Shaping a nanobody against a four-helix bundle protein

The target is a four-helix bundle protein from a Kofleriaceae bacterium, and the sequence shown may be just one domain of it. The site lies on its helices, where greasy side chains sit among charged ones. The binder is a nanobody of 123 residues.

Target sequence: MLDAQFLVLDLLRALEPLCVQLQTRSPALADQLRRAATSVGLNLSEGVRRTGRDKKHSYRIAAAEAQETKFALEVALAWRWLDEPAVATVRVLADRVGAVTYALAR

Starting nanobody: QVQLVESGGGLVQAGGSLRLSCAASESTSRIVVAGWFRQAPGPEREFVATIIWRVGSTYYRNSVKGRFTISRDNAKNTVYLQMNNMKPEDTAVYYCAAQETGGIVTAEYYSYWGQGTQVTVSS

Predicted starting complex, target first:
């Protein structure tokens, strides 16, 4: 596994209790967060086994899903469905996943 | 099941230093956050410092910023707390804690706890 895949698993573990909390306020946003963050990991896994342009395409999808994850967290904060202390760890992990997937996608 | 064992506690004079260690009994691959809490006489364990294991980002209680440094050694499955310029109010039982989720400062999010090590700072 890539180091980035382990990082995504950490992100998913940290997201789990937040998605449970968010489910009562916005099931749609909770589902969106779960799908986007999971998709980062799945596309990284797919890209590992590909070559050339197909590899870069998988990594670009992972990078886009990482940005969607980051933005969905900000949406939850803007609606006050989550607060800053609750998202502190997840934000750090999502930012790092974003940086790594961006680097892989170049 | 992860077991945590603290070491390095003891007696120190005000202004002195101590280094706490916390060794995990098995792989930390599922641990997202590790850290240190302390309990002086009173009902609650107080947040001291945490580290996000994989990325190394740290978070500190305001009263210990600049004096305490948390770090980890991934190869040894060990978390450290370097405590410098210690004060009598730092006297407490220090607990190592770890969790598989993302809570940083709230003791209730931590699933794994050491048995604690006494730190006493004399005037």
């Amino acid at each position: 596994m890539l180091d980035a895949q382990f990082l995504v698993l950490d992100l998913l573990r940290a997201l789990e209790p937040l998605c449970v909390q968010l489910q009562t306020r916005s099931p749609a946003l909770a589902d969106q967060l779960r799908r986007a963050a999971t998709s980062v990991g799945l596309n990284l896994s797919e890209g590992v086994r590909r070559t050339g342009r197909d590899k870069k395409h998988s990594y670009r999808i992972a990078a886009a899903e990482a940005q969607e994850t980051k933005f969905a967290l900000e949406v939850a904060l803007a609606w006050r469905w989550l607060d800053e202390p609750a998202v502190a760890t997840v934000r750090v992990l999502a930012d790092r996943v974003g940086a790594v997937t961006y680097a892989l996608a170049r | 099941q992860v077991q945590l064992v603290e070491s390095g506690g003891g007696l120190v004079q005000a202004g002195g230093s101590l280094r706490l260690s916390c060794a995990a009994s098995e792989s930390t691959s599922r641990i997202v956050v590790a850290g240190w809490f302390r309990q002086a006489p009173g009902p609650e364990r107080e947040f001291v410092a945490t580290i996000i294991w994989r990325v190394g980002s740290t978070y500190y209680r305001n009263s210990v910023k600049g004096r305490f440094t948390i770090s980890r050694d991934n190869a040894k499955n060990t978390v450290y707390l370097q405590m410098n310029n210690m004060k009598p109010e730092d006297t407490a039982v220090y607990y190592c804690a770890a969790q598989e989720t993302g809570g940083i400062v709230t003791a209730e999010y931590y699933s794994y706890w050491g048995q604690g090590t006494q730190v006493t700072v004399s005037s």

Residues are numbered sequentially along each chain, without an antibody numbering scheme. Every structure and effect described here is computed rather than measured.

One stretch of the target contributes F6, L7, D10, R13, A14 and P17, and another A88, T89, V92, L93 and R96. In the starting nanobody, CDR1 places R30 against target R13, and V32 against D10 and R13. In CDR2, I52 meets target T89, V92 and L93, V55 meets R96, and R54 lies along F6 and L7 while forming a salt bridge with D10. In CDR3, T101 rests on target P17, I104 on A88 and T89, and G102 makes a backbone hydrogen bond to T89.

All swaps are in the nanobody. Each candidate is built from and compared with the parent sequence, the best design up to that point.

What happens with V32N and I52H?

Result: The predicted effect is strongly negative, and the parent sequence stays. The model cannot place this candidate reliably. V32 meets target D10 and R13, and I52 covers T89, V92 and L93, so making both polar plausibly removes useful nonpolar contact.

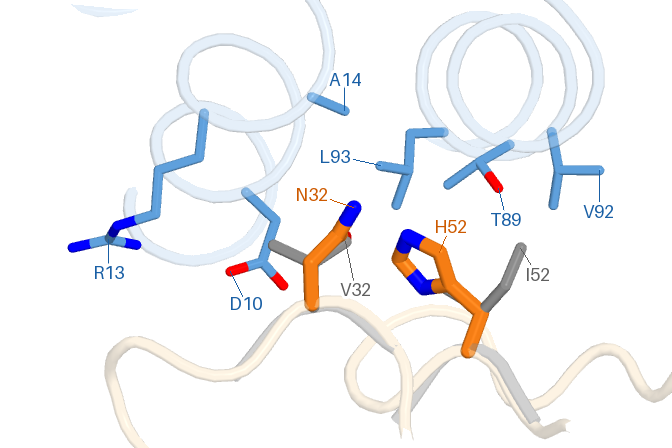
I52H and V32N, laid onto the parent's pose near target D10, R13, V92 and L93, with old side chains gray, new ones orange and target residues blue. Only one of the repeated predictions is pictured each time, with dashes for its possible hydrogen bonds; the text counts only contacts that most of the models share.

How does the nanobody fare with R30E and R54V?

Result: It is far less likely to bind, by the model, and is dropped. No dependable pose emerges. Glutamate at 30 could in principle attract target R13, but valine at 54 cannot reproduce the salt bridge to target D10, a loss that may outweigh any gain.

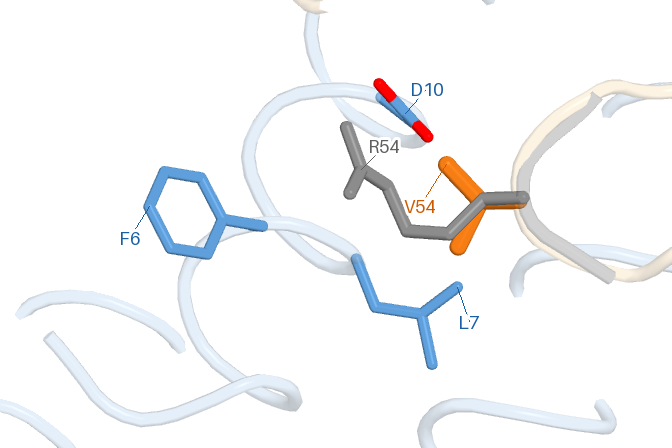
R54V on the parent's pose, beside target F6, L7 and D10.

What do I31L, Q99N and T101S do together?

Result: Their predicted effect is negative, so none is kept. Positions 31 and 99 have no steady target contact before or after. Threonine 101 rests on target P17, whereas the smaller serine meets R13, and binder R30 loses its contact with R13. That rearrangement may be the cost.

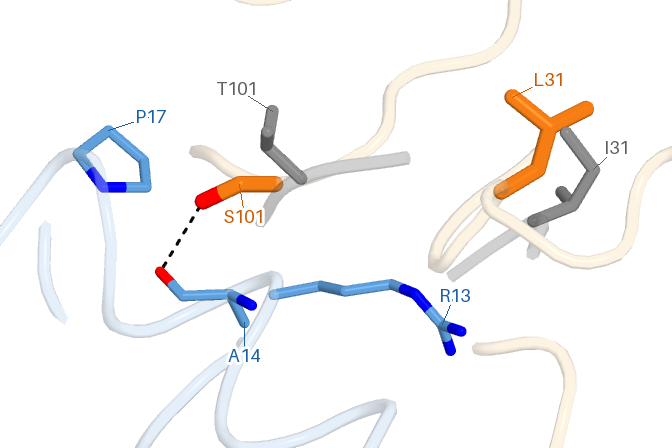
T101S and I31L, with target R13, A14 and P17.

What about R30G with S57G?

Result: Binding becomes much less likely, by the model, and the pair is discarded. The pose is uncertain. Glycine removes the side chain lying against target R13 and the one grazing V92, and it may also loosen both loops.

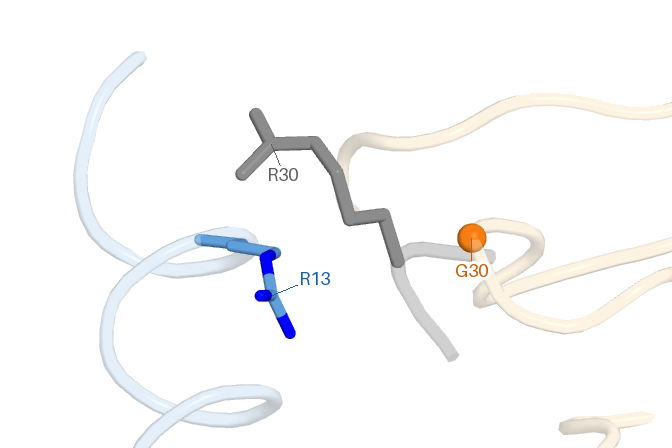
R30G beside target R13.

How do E100D and T101D change things?

Result: The predicted effect is large and negative, leaving the parent sequence in place. E100 skims target R13 and T101 meets P17, but the candidate has no reliable placement. An added charge beside proline's nonpolar ring may be unwelcome.

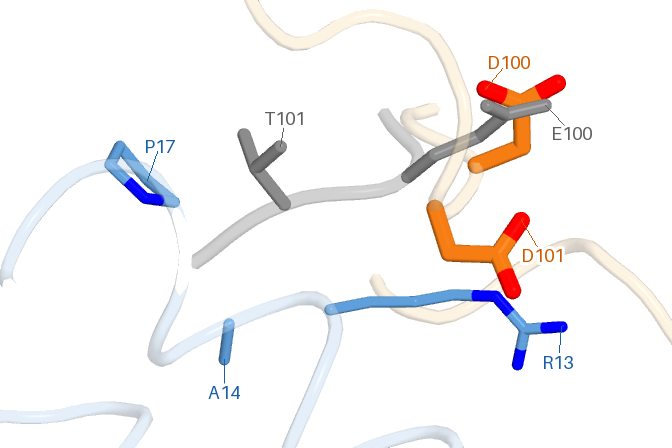
T101D and E100D on the parent's pose, near target R13, A14 and P17.

What follows from R30H and T101N?

Result: This candidate is less likely to bind, by the model, and is set aside. N101 keeps the contact with target P17 and adds a hydrogen bond to the backbone of R13. However, H30 only brushes R13, and binder I52 loses target L93. The new bond apparently does not repay those losses.

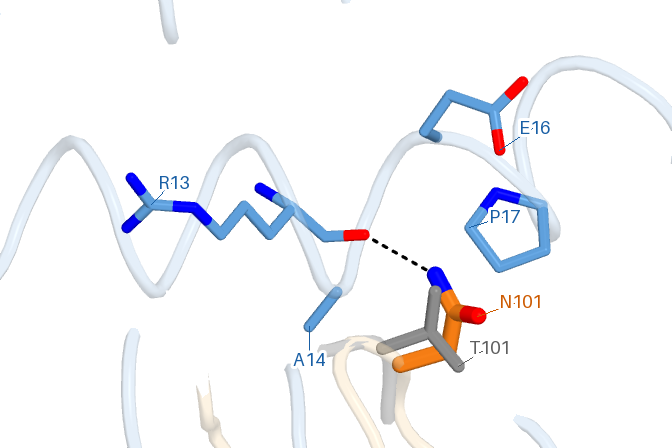
T101N with target R13, A14, E16 and P17.

Where do V32I and R54K lead?

Result: To a strongly negative predicted effect, so neither is retained. No trustworthy pose is found. Lysine keeps the charge but lacks arginine's flat, branched head for pairing with target D10. Isoleucine may also crowd the spot V32 fills beside D10 and R13.

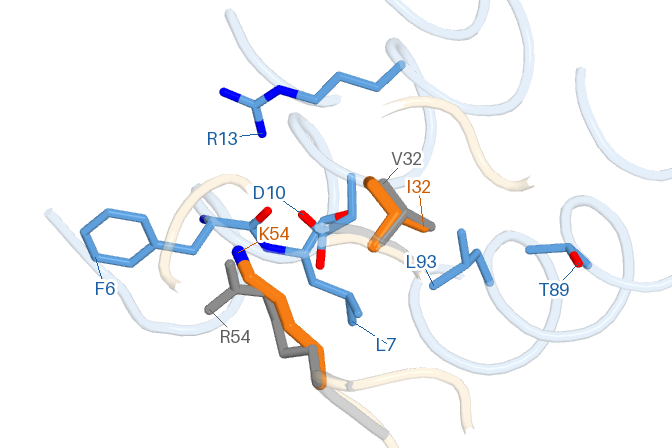
V32I and R54K on the parent's pose, with target F6, L7, D10 and R13.

What is the effect of R54Y and G102F?

Result: The nanobody is far less likely to bind, by the model, and the parent sequence stands. Its placement is unresolved. Tyrosine cannot form the salt bridge with target D10, and phenylalanine adds bulk where glycine's backbone bonds to target T89. Either could be disruptive.

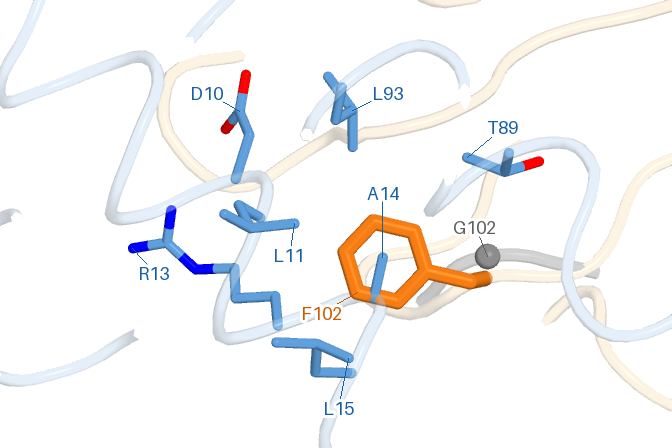
G102F on the parent's pose, among target D10, A14, T89 and L93.

How does the pair S29R and I104L fare?

Result: The predicted effect is positive, and this becomes the parent sequence. S29 only skims target D10 and R13, while the longer arginine lies against F6. L104 touches target A88 and T89 more lightly than isoleucine does. The F6 contact is a plausible source of the gain, though the swaps are not tested separately.

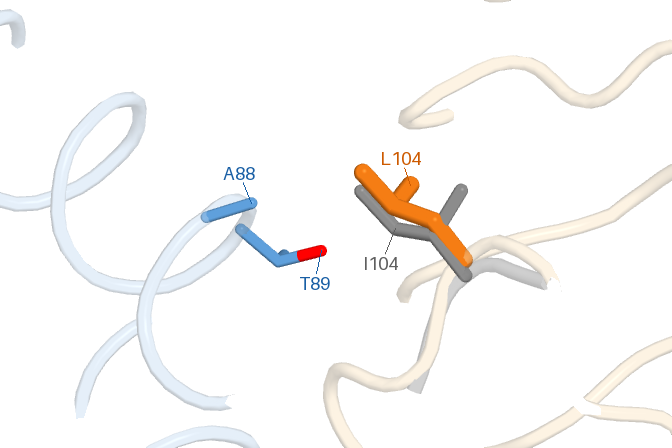
I104L beside target A88 and T89.

What comes of Q99N and Y110F?

Result: Binding is more likely, by the model, and both swaps are carried forward. Neither position contacts the target steadily, before or after. Elsewhere, binder V55 gains target V92 while T101 slackens against P17. The contacts do not clearly explain the improvement.

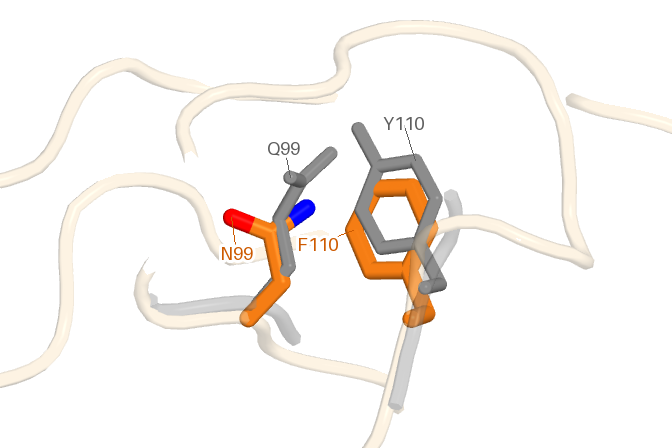
Q99N and Y110F, with no target residue near enough to be drawn.

What happens with E100L, T101G and L104I?

Result: The predicted effect is sharply negative, and all are discarded. The model settles on no pose. In the parent sequence these positions lightly touch target R13, A14, P17, A88 and T89. Isoleucine at 104 is compatible with the starting pose, which casts suspicion on the lost charge at 100 or the added flexibility at 101.

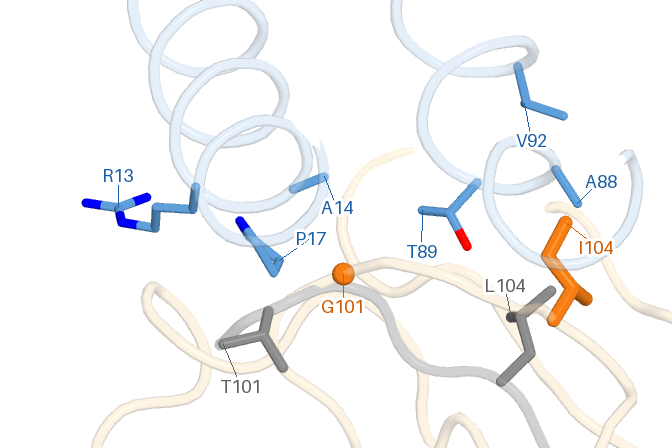
T101G and L104I, with target R13, A14, P17, A88 and T89.

And R30S with S57Y?

Result: The pair makes binding less likely, by the model, and is not kept. S30 still meets target R13, without arginine's like charge. Y57 sits more fully against target V92 than serine does, but binder V55 loses that contact. Easing the apparent repulsion is not enough here, and the contacts leave the cause open.

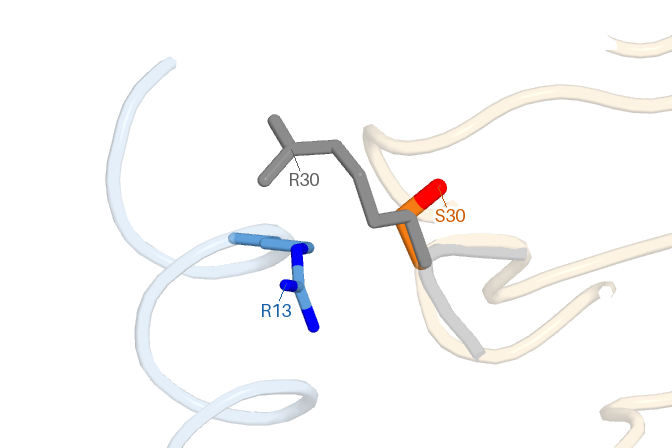
R30S beside target R13.

What do I31L, V55I and E100L bring?

Result: A large negative predicted effect, so the parent sequence is unchanged. L31 loses a slight touch on target D10, I55 keeps R96 but loses V92, and L100 grazes A14 as well as R13. CDR3 gains contacts with target P17, A86 and A88, while binder R29, V32 and I52 lose F6, R13 and T89 respectively. The nanobody seems to shift toward CDR3 at the other loops' expense.

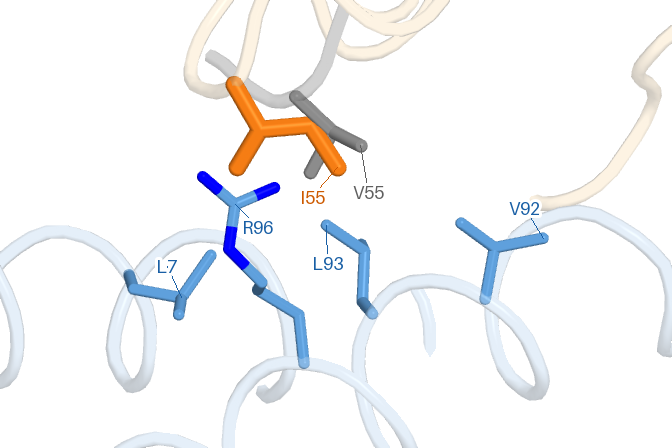
V55I among target L7, V92, L93 and R96.

How do R29K and Y59R perform?

Result: The candidate is much less likely to bind, by the model, and is dropped. Where R29 rests on target F6, lysine merely brushes F6, D10 and R13. Position 59 trades a light touch on target V92 for one on A88. Losing flat side chains beside nonpolar surface may matter, though these small contact changes hardly explain so large a fall.

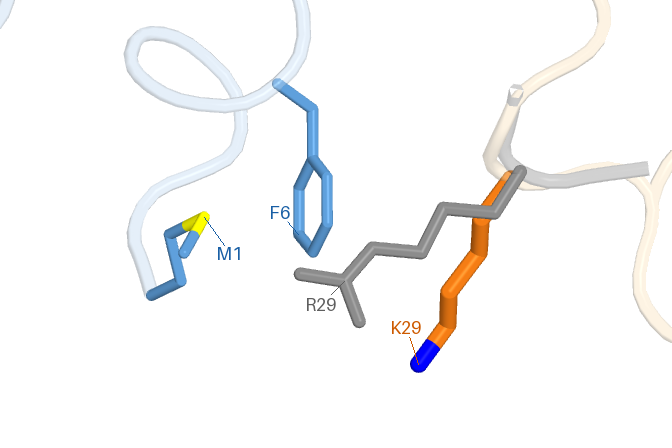
R29K near target M1 and F6.

What about I31N and R54S?

Result: The predicted effect is heavily negative, and neither swap survives. The pose is again unreliable. I31 only grazes target D10, so the likelier cause is serine at 54, too short to span target F6 and L7 and unable to form a salt bridge with D10.

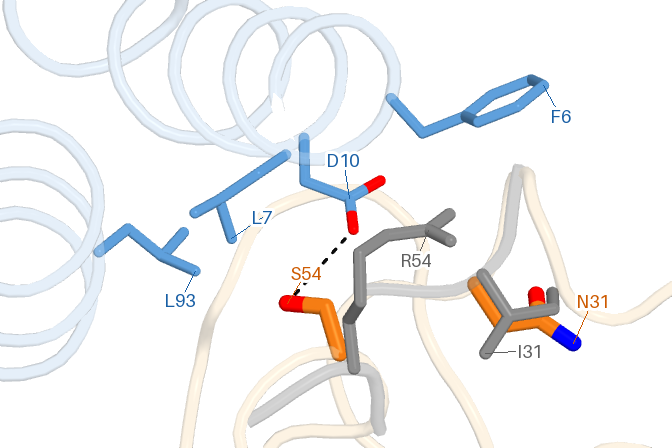
R54S and I31N, with target F6, L7, D10 and L93.

What do S57E, T101N and Y109L do?

Result: They make binding more likely, by the model, giving a new parent sequence. E57 lies against target V92, which serine only grazes, while binder V55 gives up that contact. N101 skims target R13, A14 and P17 as threonine does, and position 109 still has no steady contact. Glutamate may suit a patch near target R96, but no salt bridge is seen and no swap can take sole credit.

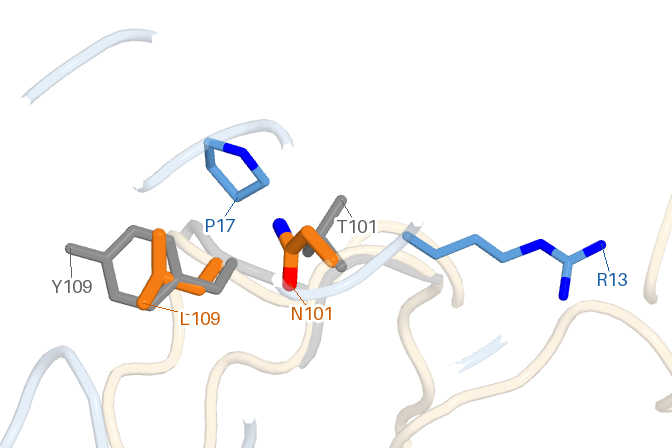
T101N and Y109L, with target R13 and P17.

What follows from R29K, V33L and R54L?

Result: The predicted effect is strongly negative, and the parent sequence remains. No reliable pose is obtained. R29 now only skims target F6, D10 and R13, and V33 grazes T89. Leucine at 54 could offer grease to target F6 and L7 but no charge for D10, which may be the main loss.

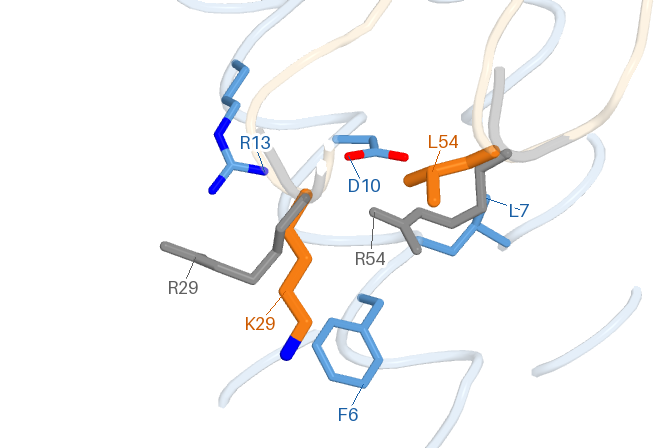
R54L and R29K on the parent's pose, near target F6, L7, D10 and R13.

The best design overall carries S29R, S57E, Q99N, T101N, I104L, Y109L and Y110F. By the model, it is far more likely to bind than the starting nanobody, and its predicted interface is confident.

Final nanobody: QVQLVESGGGLVQAGGSLRLSCAASESTRRIVVAGWFRQAPGPEREFVATIIWRVGETYYRNSVKGRFTISRDNAKNTVYLQMNNMKPEDTAVYYCAANENGGLVTAELFSYWGQGTQVTVSS

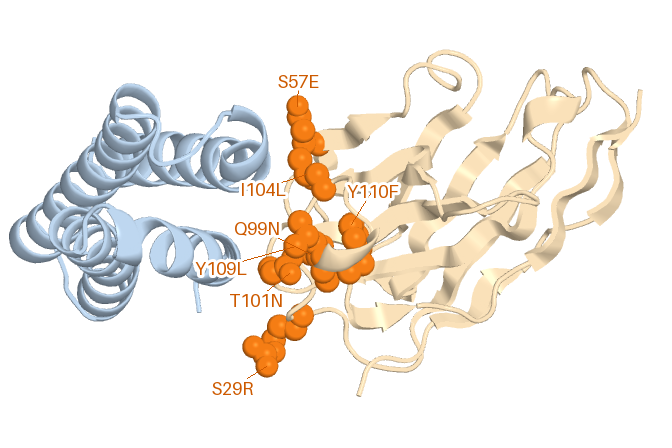
The final complex, target pale blue and nanobody pale orange, with side chains that differ from the start as orange spheres.

So what does this target want? The predictions most consistently favor arginine at binder position 54, lying along target F6 and L7 and pairing with D10. Every candidate replacing it loses its pose, even with lysine, although each carries other swaps too.

Around it, they favor nonpolar side chains of modest size: V32 against target R13, I52 against T89 and V92, and V55 against R96. Glycine at 102 keeps its backbone bond to target T89, and glutamate at 57 adds contact with V92. R30 is best retained despite its like charge with target R13, since no candidate replacing it improves. Arginine at 29 and asparagine at 101 belong to the best design, but touch the target only lightly.

The predictions argue against polar swaps at 32 and 52, bulk at 102, lysine at 29, new glycines in the loops, and replacing I31 or E100. Because the swaps come in groups, these warnings apply most firmly to the combinations tried.